Side-chain replacements in an antibody Fv against toxin CcdB

The target is toxin CcdB from Desulfuromonadia: MAQFDVYENADPESRTVIPFLLDVQHDLHQKLATRTVIPLVPIFSTDMEIKKLCPRFKVMGQDVAMSTPEMAGYPVCDLGIKVMSLTEDRTEILGAIDFLLSGF

The starting Fv, numbered sequentially along each chain: VH: QVQLQESGAEVMKPGASVKISCKATGYIFTNSAMEWVKQRPGHGLEWIGEINLNNGKIYYNEKFKGKATFTADTSSNTAYMQLSSLTSEDSAVYYCARRHGPMDYWGQGTTLTVSS VL: DIELTQSPATLSVTPGDSVSLSCRASQSILFSLHWYQQKSHESPRLLIKYAKVLESGIPSRFSGSGSGTDFTLSINSVETEDFGMYFCQQHGGVQLTFGGGTKLEIK

All structures and binding outcomes here come from a model, and none has been measured.

The first step makes VL Leu30→His and Phe31→Trp in CDR-L1, with VL Val94→Ser in CDR-L3. Predicted affinity is about unchanged. Leu30 lies against target Thr16, Pro19 and Pro42, whereas histidine hydrogen-bonds to the Thr16 backbone and meets Pro42 and Phe44. Tryptophan keeps target Gln62 but trades Pro19 and Phe20 for Pro42 and Val64, and serine stays against Pro12. Two hydrogen bonds disappear elsewhere, so gains and losses may cancel. The starting sequence remains the working design.

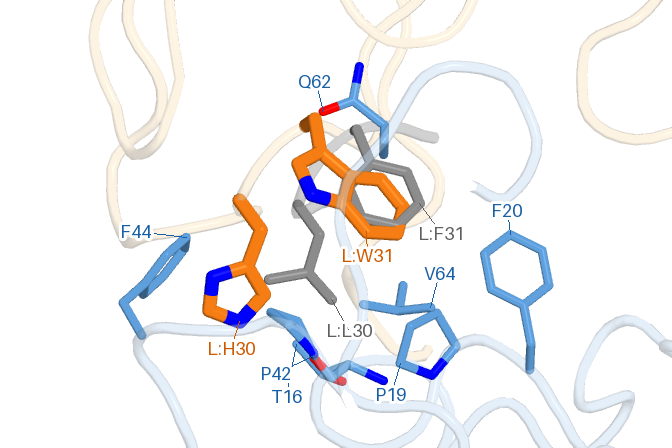
VL Phe31→Trp and Leu30→His near target Thr16, Pro19, Phe20 and Pro42, with old side chains gray, new ones orange and target residues blue. Only one of the repeated predictions is pictured each time, with dashes for its possible hydrogen bonds; only those that persist from model to model count as bonds in the text.

With VL Gly92→Tyr in CDR-L3, the Fv is predicted to bind much more weakly. Glycine only grazes target Pro12, Arg15 and Thr16, and the variant cannot be placed reliably. Both neighbors, VL His91 and Gly93, hydrogen-bond to the target Arg15 backbone, so a bulky ring may crowd or reshape a loop that needs to sit close. Gly92 stays.

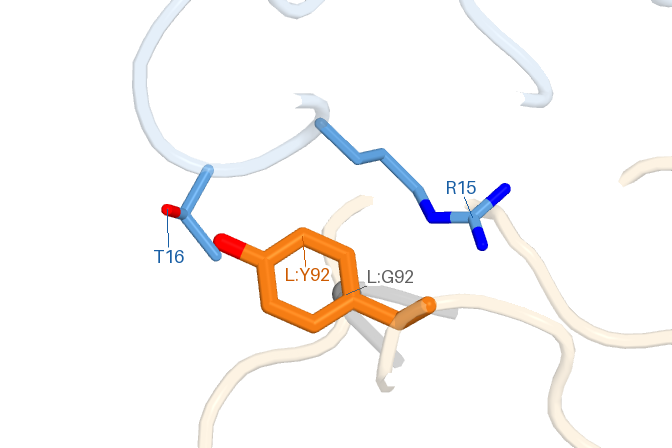
VL Gly92→Tyr beside target Arg15 and Thr16.

Next come VH Ser32→Thr in CDR-H1 and VH Asn52→Asp and Tyr59→Phe in CDR-H2. Predicted affinity is lower, and all three are dropped. The original residues make only glancing contact, Ser32 with target Ile81, Asn52 with Leu79 and Ile81, and Tyr59 with Ala10. The variant's position on the target is uncertain, and the contacts do not explain the loss.

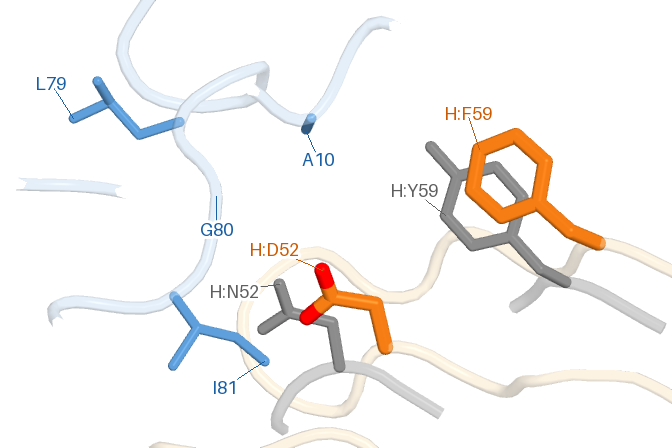
VH Tyr59→Phe and Asn52→Asp near target Ala10, Leu79 and Ile81.

Pairing VL Leu30→Trp with VL His91→Glu gives a design predicted to bind more weakly. No dependable arrangement of the complex emerges. His91 donates a hydrogen bond to target Glu8, and a glutamate would instead bring two negative charges together. Tryptophan might also overfill leucine's place by the target prolines. Either could be responsible, and neither is kept.

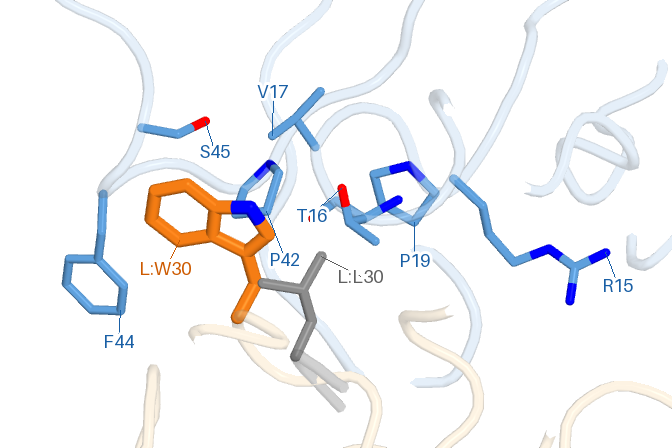
VL Leu30→Trp with target Thr16, Pro19, Pro42 and Phe44.

For VL Tyr50→Ser in CDR-L2, predicted affinity is lower. Tyrosine rests against target Phe20 and Met60, while its backbone hydrogen-bonds to Gln62. The model cannot settle where the serine variant sits. Serine retains the backbone groups but could hardly cover those two hydrophobic side chains, which suggests the ring matters. The working design keeps Tyr50.

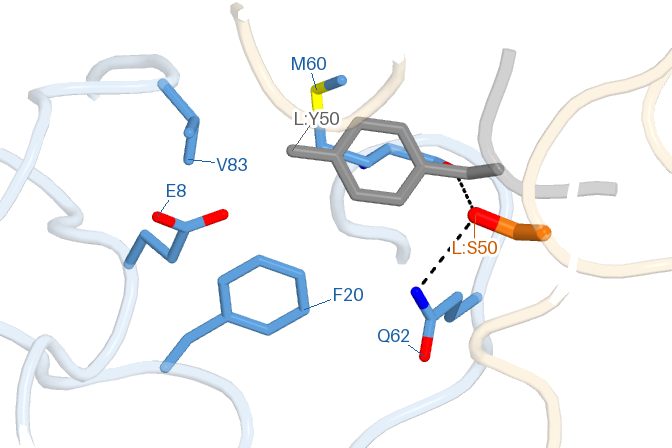
VL Tyr50→Ser near target Phe20, Met60 and Gln62.

The replacement VL Ser32→Leu in CDR-L1 leaves the Fv predicted to bind much more tightly. Serine makes no consistent contact with the target, whereas leucine reaches Arg15 and Thr16. Although both are polar, arginine's carbon chain and threonine's methyl group offer nonpolar surface, and leucine probably fills a gap beside them. Leu32 enters the working design.

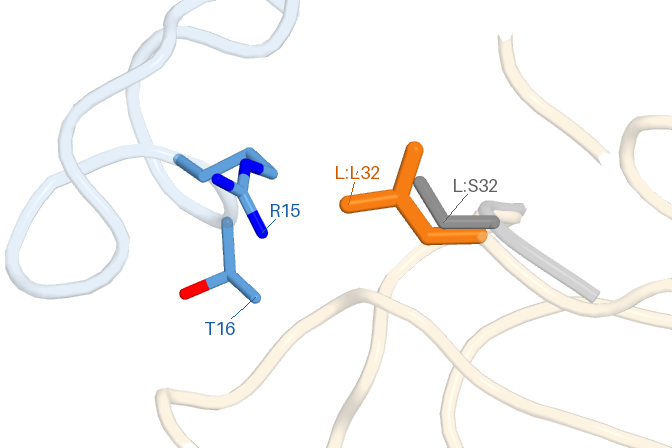
VL Ser32→Leu next to target Arg15 and Thr16.

When VL Ile29→Val in CDR-L1 accompanies VL Lys52→Thr in CDR-L2, predicted affinity is essentially level. Isoleucine and valine both just brush target Thr16. Lysine's hydrogen bond to the target Gly61 backbone gives way to one from threonine to Gln62, and VL Val53 loses target Met60. This looks like a roughly even exchange, and the working design stands.

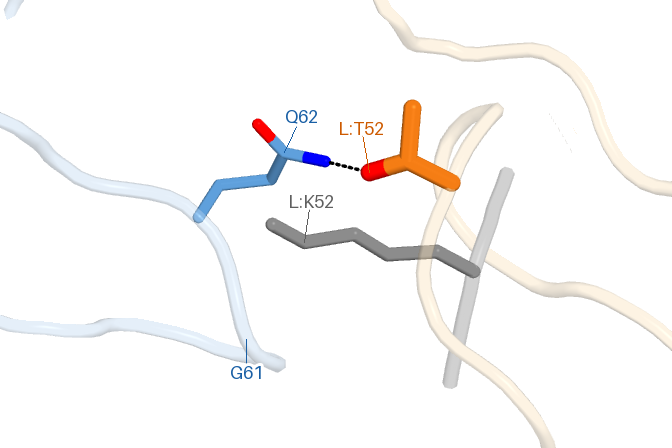
VL Lys52→Thr beside target Gly61 and Gln62.

The next step, VL Leu96→Tyr in CDR-L3, leaves predicted affinity about the same. Leucine has no lasting target contact, and the longer tyrosine only skims Arg15, while VL His91 loses its hydrogen bond to target Glu8. The ring appears to fit without adding much, and it is set aside.

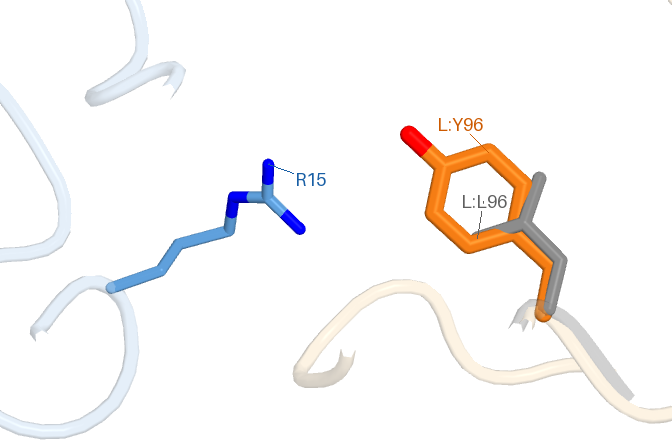
VL Leu96→Tyr near target Arg15.

With VL Phe31→Arg and VL Gly93→Phe together, predicted affinity is far lower, and both are discarded. Phe31 covers target Pro19, Phe20 and Gln62, while Gly93 lies lightly against Pro12 and Arg15. The variant has no trustworthy modelled placement. A charge on a largely hydrophobic patch could be costly, as could bulk in the CDR-L3 turn, and this step cannot separate them.

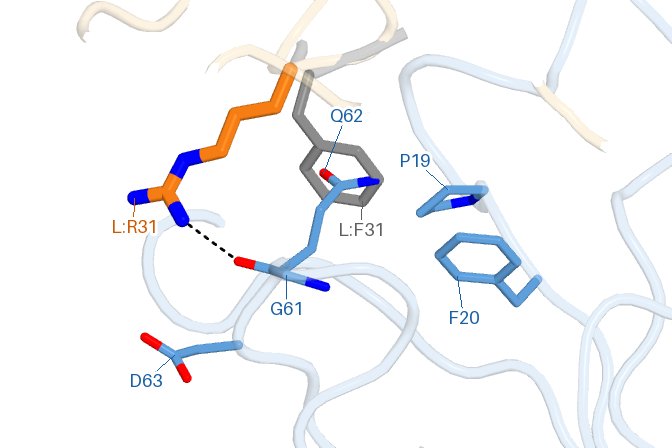
VL Phe31→Arg among target Pro19, Phe20 and Gln62.

Taken alone, VL Lys52→Thr is predicted to bind about as tightly as the working design. The hydrogen bond again moves from target Gly61 to Gln62. VL Val53 shifts from target Met60 to Gly61, VH His100 shifts from Ile81 to Val83, and VH Lys57 gains a bond to the Cys77 backbone. Contacts are mostly redistributed, and the replacement is not adopted here.

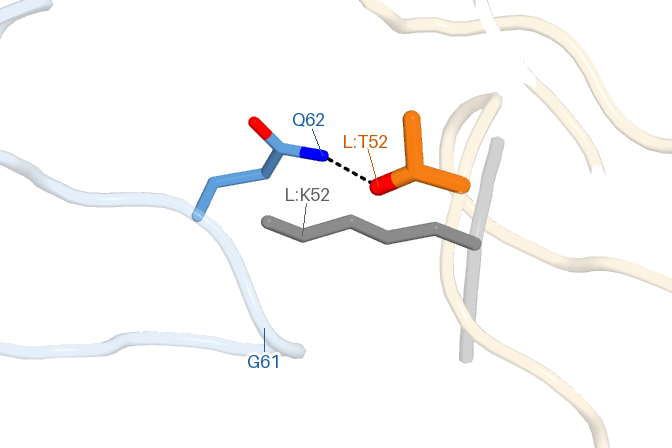
VL Lys52→Thr with target Gly61 and Gln62.

One step combines VH Arg99→Phe in CDR-H3 with VL Leu30→His and Tyr50→Val. The result is predicted to bind far more weakly, and it is dropped. Its placement is unresolved, but phenylalanine cannot reproduce arginine's salt bridge to target Glu8, and valine lacks the ring that covers Phe20 and Met60. Histidine at VL 30 was tolerated in the first step, so the other two are likelier causes.

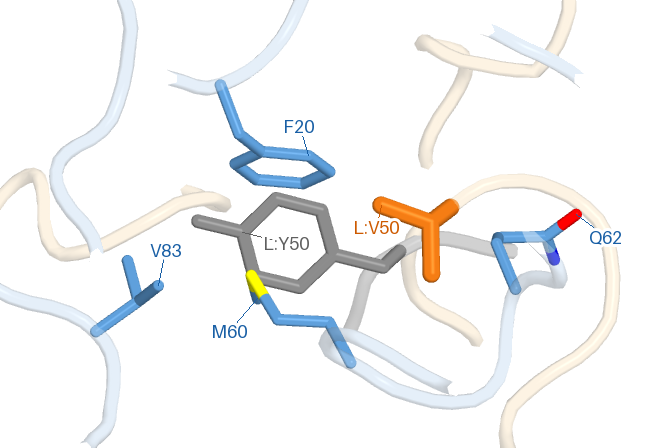
VL Tyr50→Val near target Phe20, Met60 and Gln62.

Now VL Lys52→Thr and VL Leu96→Tyr are made together, and predicted affinity is higher. As before, threonine bonds to target Gln62 instead of Gly61, and tyrosine skims Arg15. The VH contacts shift as they did with threonine alone, VL Tyr50 now leans on target Gln62, and VL Lys49 and Val53 lose Met60. Neither replacement helped singly, so the gain seems to need both, though the contacts do not clearly show why. Both join the working design.

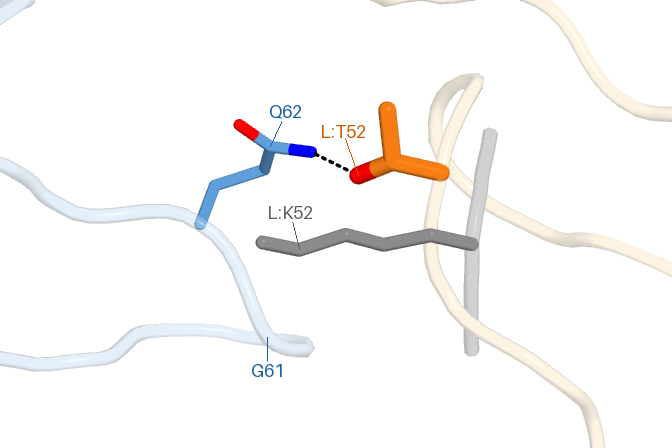
VL Lys52→Thr alongside target Gly61 and Gln62.

After VL Ser28→Ile and Phe31→Asp in CDR-L1, the design is predicted to bind more weakly. Position 28 only grazes target Thr16 with either side chain. Aspartate gives up phenylalanine's contacts with target Pro19 and Phe20 and scarcely reaches Gln62, which also loses its hydrogen bonds to VL Tyr50 and Thr52. Removing the ring is the likelier cause, and neither replacement is retained.

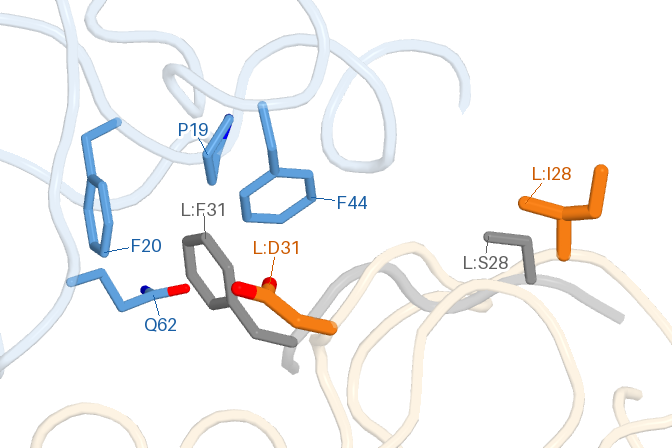
VL Phe31→Asp and Ser28→Ile near target Pro19, Phe20, Phe44 and Gln62.

The following step brings VH Ala33→Tyr in CDR-H1, VH His100→Ile in CDR-H3 and VL Ile29→Val. Predicted affinity is higher, and all three pass into the working design. Tyrosine keeps alanine's contact with target Ile81 and adds a hydrogen bond to Glu8, to which VL His91 also bonds again. Ile100 gives up histidine's bond to the target Lys82 backbone but nestles against both Ile81 and Val83, a natural hydrophobic match. Valine still just brushes target Thr16. The VH pair offers the more plausible explanation, but no replacement is isolated.

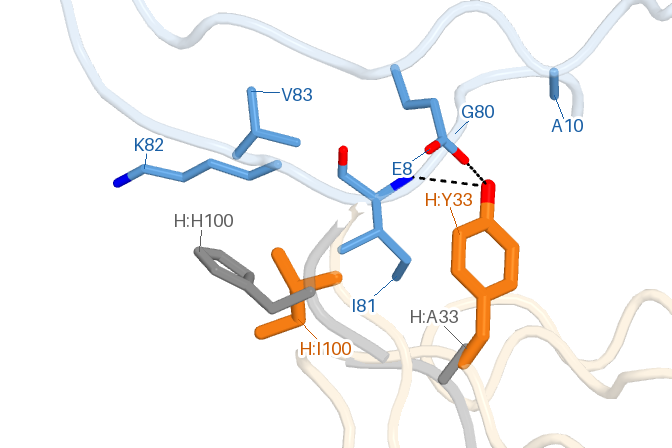
VH His100→Ile and Ala33→Tyr around target Glu8, Ile81, Lys82 and Val83.

Predicted affinity with VH Arg99→Tyr is much lower. Tyrosine hydrogen-bonds to target Glu8 and touches Ile81, but the salt bridge is gone. VH Tyr33 also loses its bond to Glu8, and VH Ile100 loses target Val83. A neutral hydroxyl appears to be a poor substitute for a positive charge here, consistent with the earlier variant carrying phenylalanine. Arg99 stays.

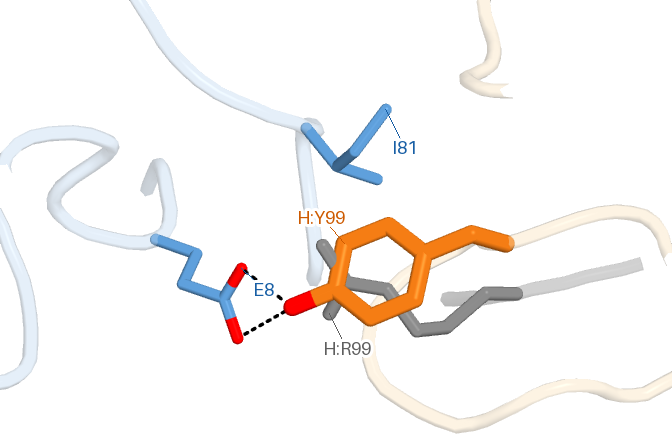
VH Arg99→Tyr with target Glu8 and Ile81.

The single replacement VL Phe31→Gly gives an Fv predicted to bind much more weakly. Glycine makes a backbone hydrogen bond to target Gln62 but leaves Pro19 and Phe20 without the ring. VL Tyr50 and Thr52 lose their bonds to Gln62, and VH Arg99 comes close to the like-charged target Arg15. Phenylalanine seems both to bury surface and to hold the surrounding interface in position, and it is retained.

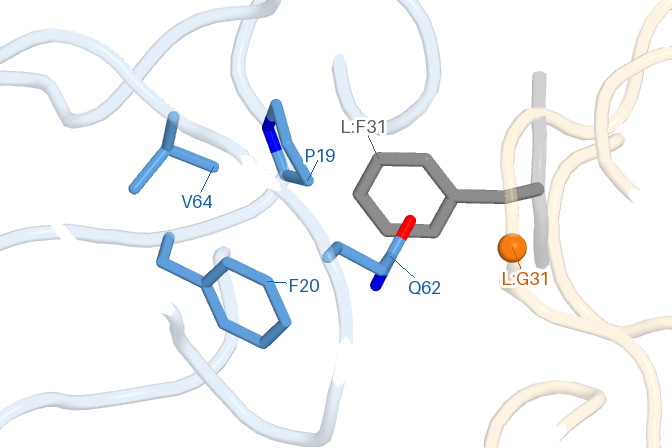
VL Phe31→Gly near target Pro19, Phe20, Gln62 and Val64.

Combining VH Tyr33→Ala with VH Asn52→Tyr leaves predicted affinity roughly where it was. Alanine still meets target Ile81, but the hydrogen bonds from VH Tyr33 and VL His91 to Glu8 vanish. The new tyrosine lies against target Ala10 and Ile81, and VH Asn54 gains bonds to the Leu79 and Gly80 backbones. One set of contacts may make up for the other, and the working design is unchanged.

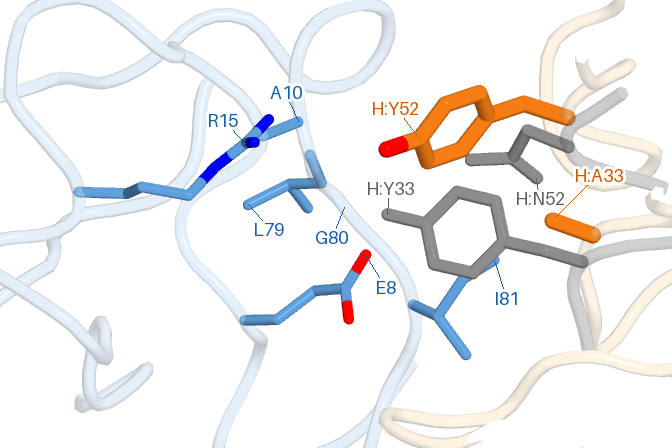
VH Asn52→Tyr and Tyr33→Ala near target Glu8, Ala10, Leu79 and Ile81.

With VH Ile100→Tyr, VL Leu30→Phe and VL Phe31→Gly, predicted affinity is lower. Tyr100 keeps target Ile81 and trades Val83 for a bond to the Lys82 backbone. Phe30 spans target Pro19, Pro42, Gln62 and Val64, but neither it nor Gly31 reaches Phe20, and VH Lys57 loses its salt bridge to target Asp78. The drop is smaller than with glycine alone, perhaps because Phe30 covers part of the vacated patch. None is kept.

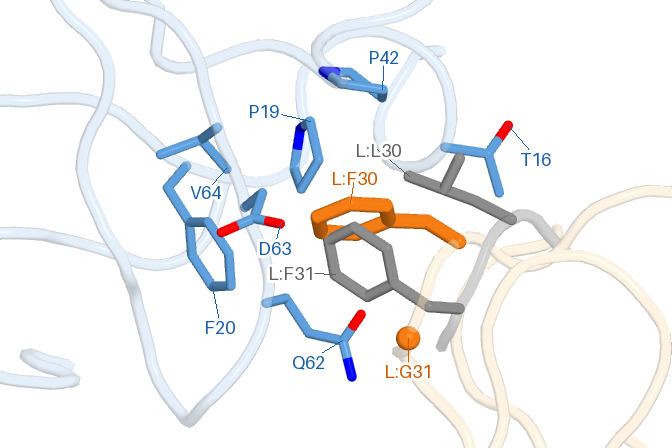
VL Leu30→Phe and Phe31→Gly among target Pro19, Phe20, Pro42, Gln62 and Val64.

The best design overall carries VH Ala33→Tyr and His100→Ile with VL Ile29→Val, Ser32→Leu, Lys52→Thr and Leu96→Tyr. It is predicted to bind much more tightly than the starting Fv, and its interface is modelled with confidence.

Its sequence is: VH: QVQLQESGAEVMKPGASVKISCKATGYIFTNSYMEWVKQRPGHGLEWIGEINLNNGKIYYNEKFKGKATFTADTSSNTAYMQLSSLTSEDSAVYYCARRIGPMDYWGQGTTLTVSS VL: DIELTQSPATLSVTPGDSVSLSCRASQSVLFLLHWYQQKSHESPRLLIKYATVLESGIPSRFSGSGSGTDFTLSINSVETEDFGMYFCQQHGGVQYTFGGGTKLEIK

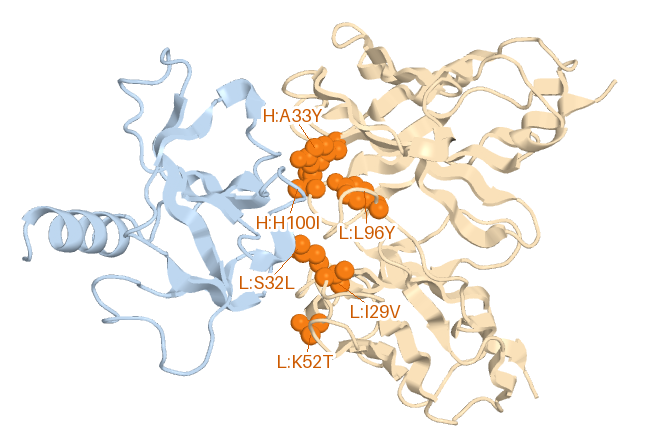
The whole final complex, with the target pale blue, the Fv pale orange and the side chains that differ from the start as orange spheres.

Against this target, the predictions favor aromatic cover for the hydrophobic patch around Pro19, Phe20 and Met60, supplied by VL Phe31 and Tyr50, with VL Leu30 alongside at Pro42. They also favor a hydrophobic side chain at VL 32 against target Arg15, where leucine gives the clearest single gain. Target Glu8 is best served by the positive charge of VH Arg99, supported by hydrogen bonds from VH Tyr33 and VL His91.

Around that core, the favored design sets aliphatic VH Ile100 against target Ile81 and Val83, and keeps VH Lys57 opposite target Asp78, although that salt bridge is never tested directly. VL Thr52, bonded to target Gln62, helps in combination with VL Tyr96. The predictions argue against losing the ring at VL 31 or 50, removing the charge at VH 99, and adding bulk at VL 92. With less certainty, since they appear only in combinations, a bulky residue at VL 93 and an acid at VL 91 are also best avoided.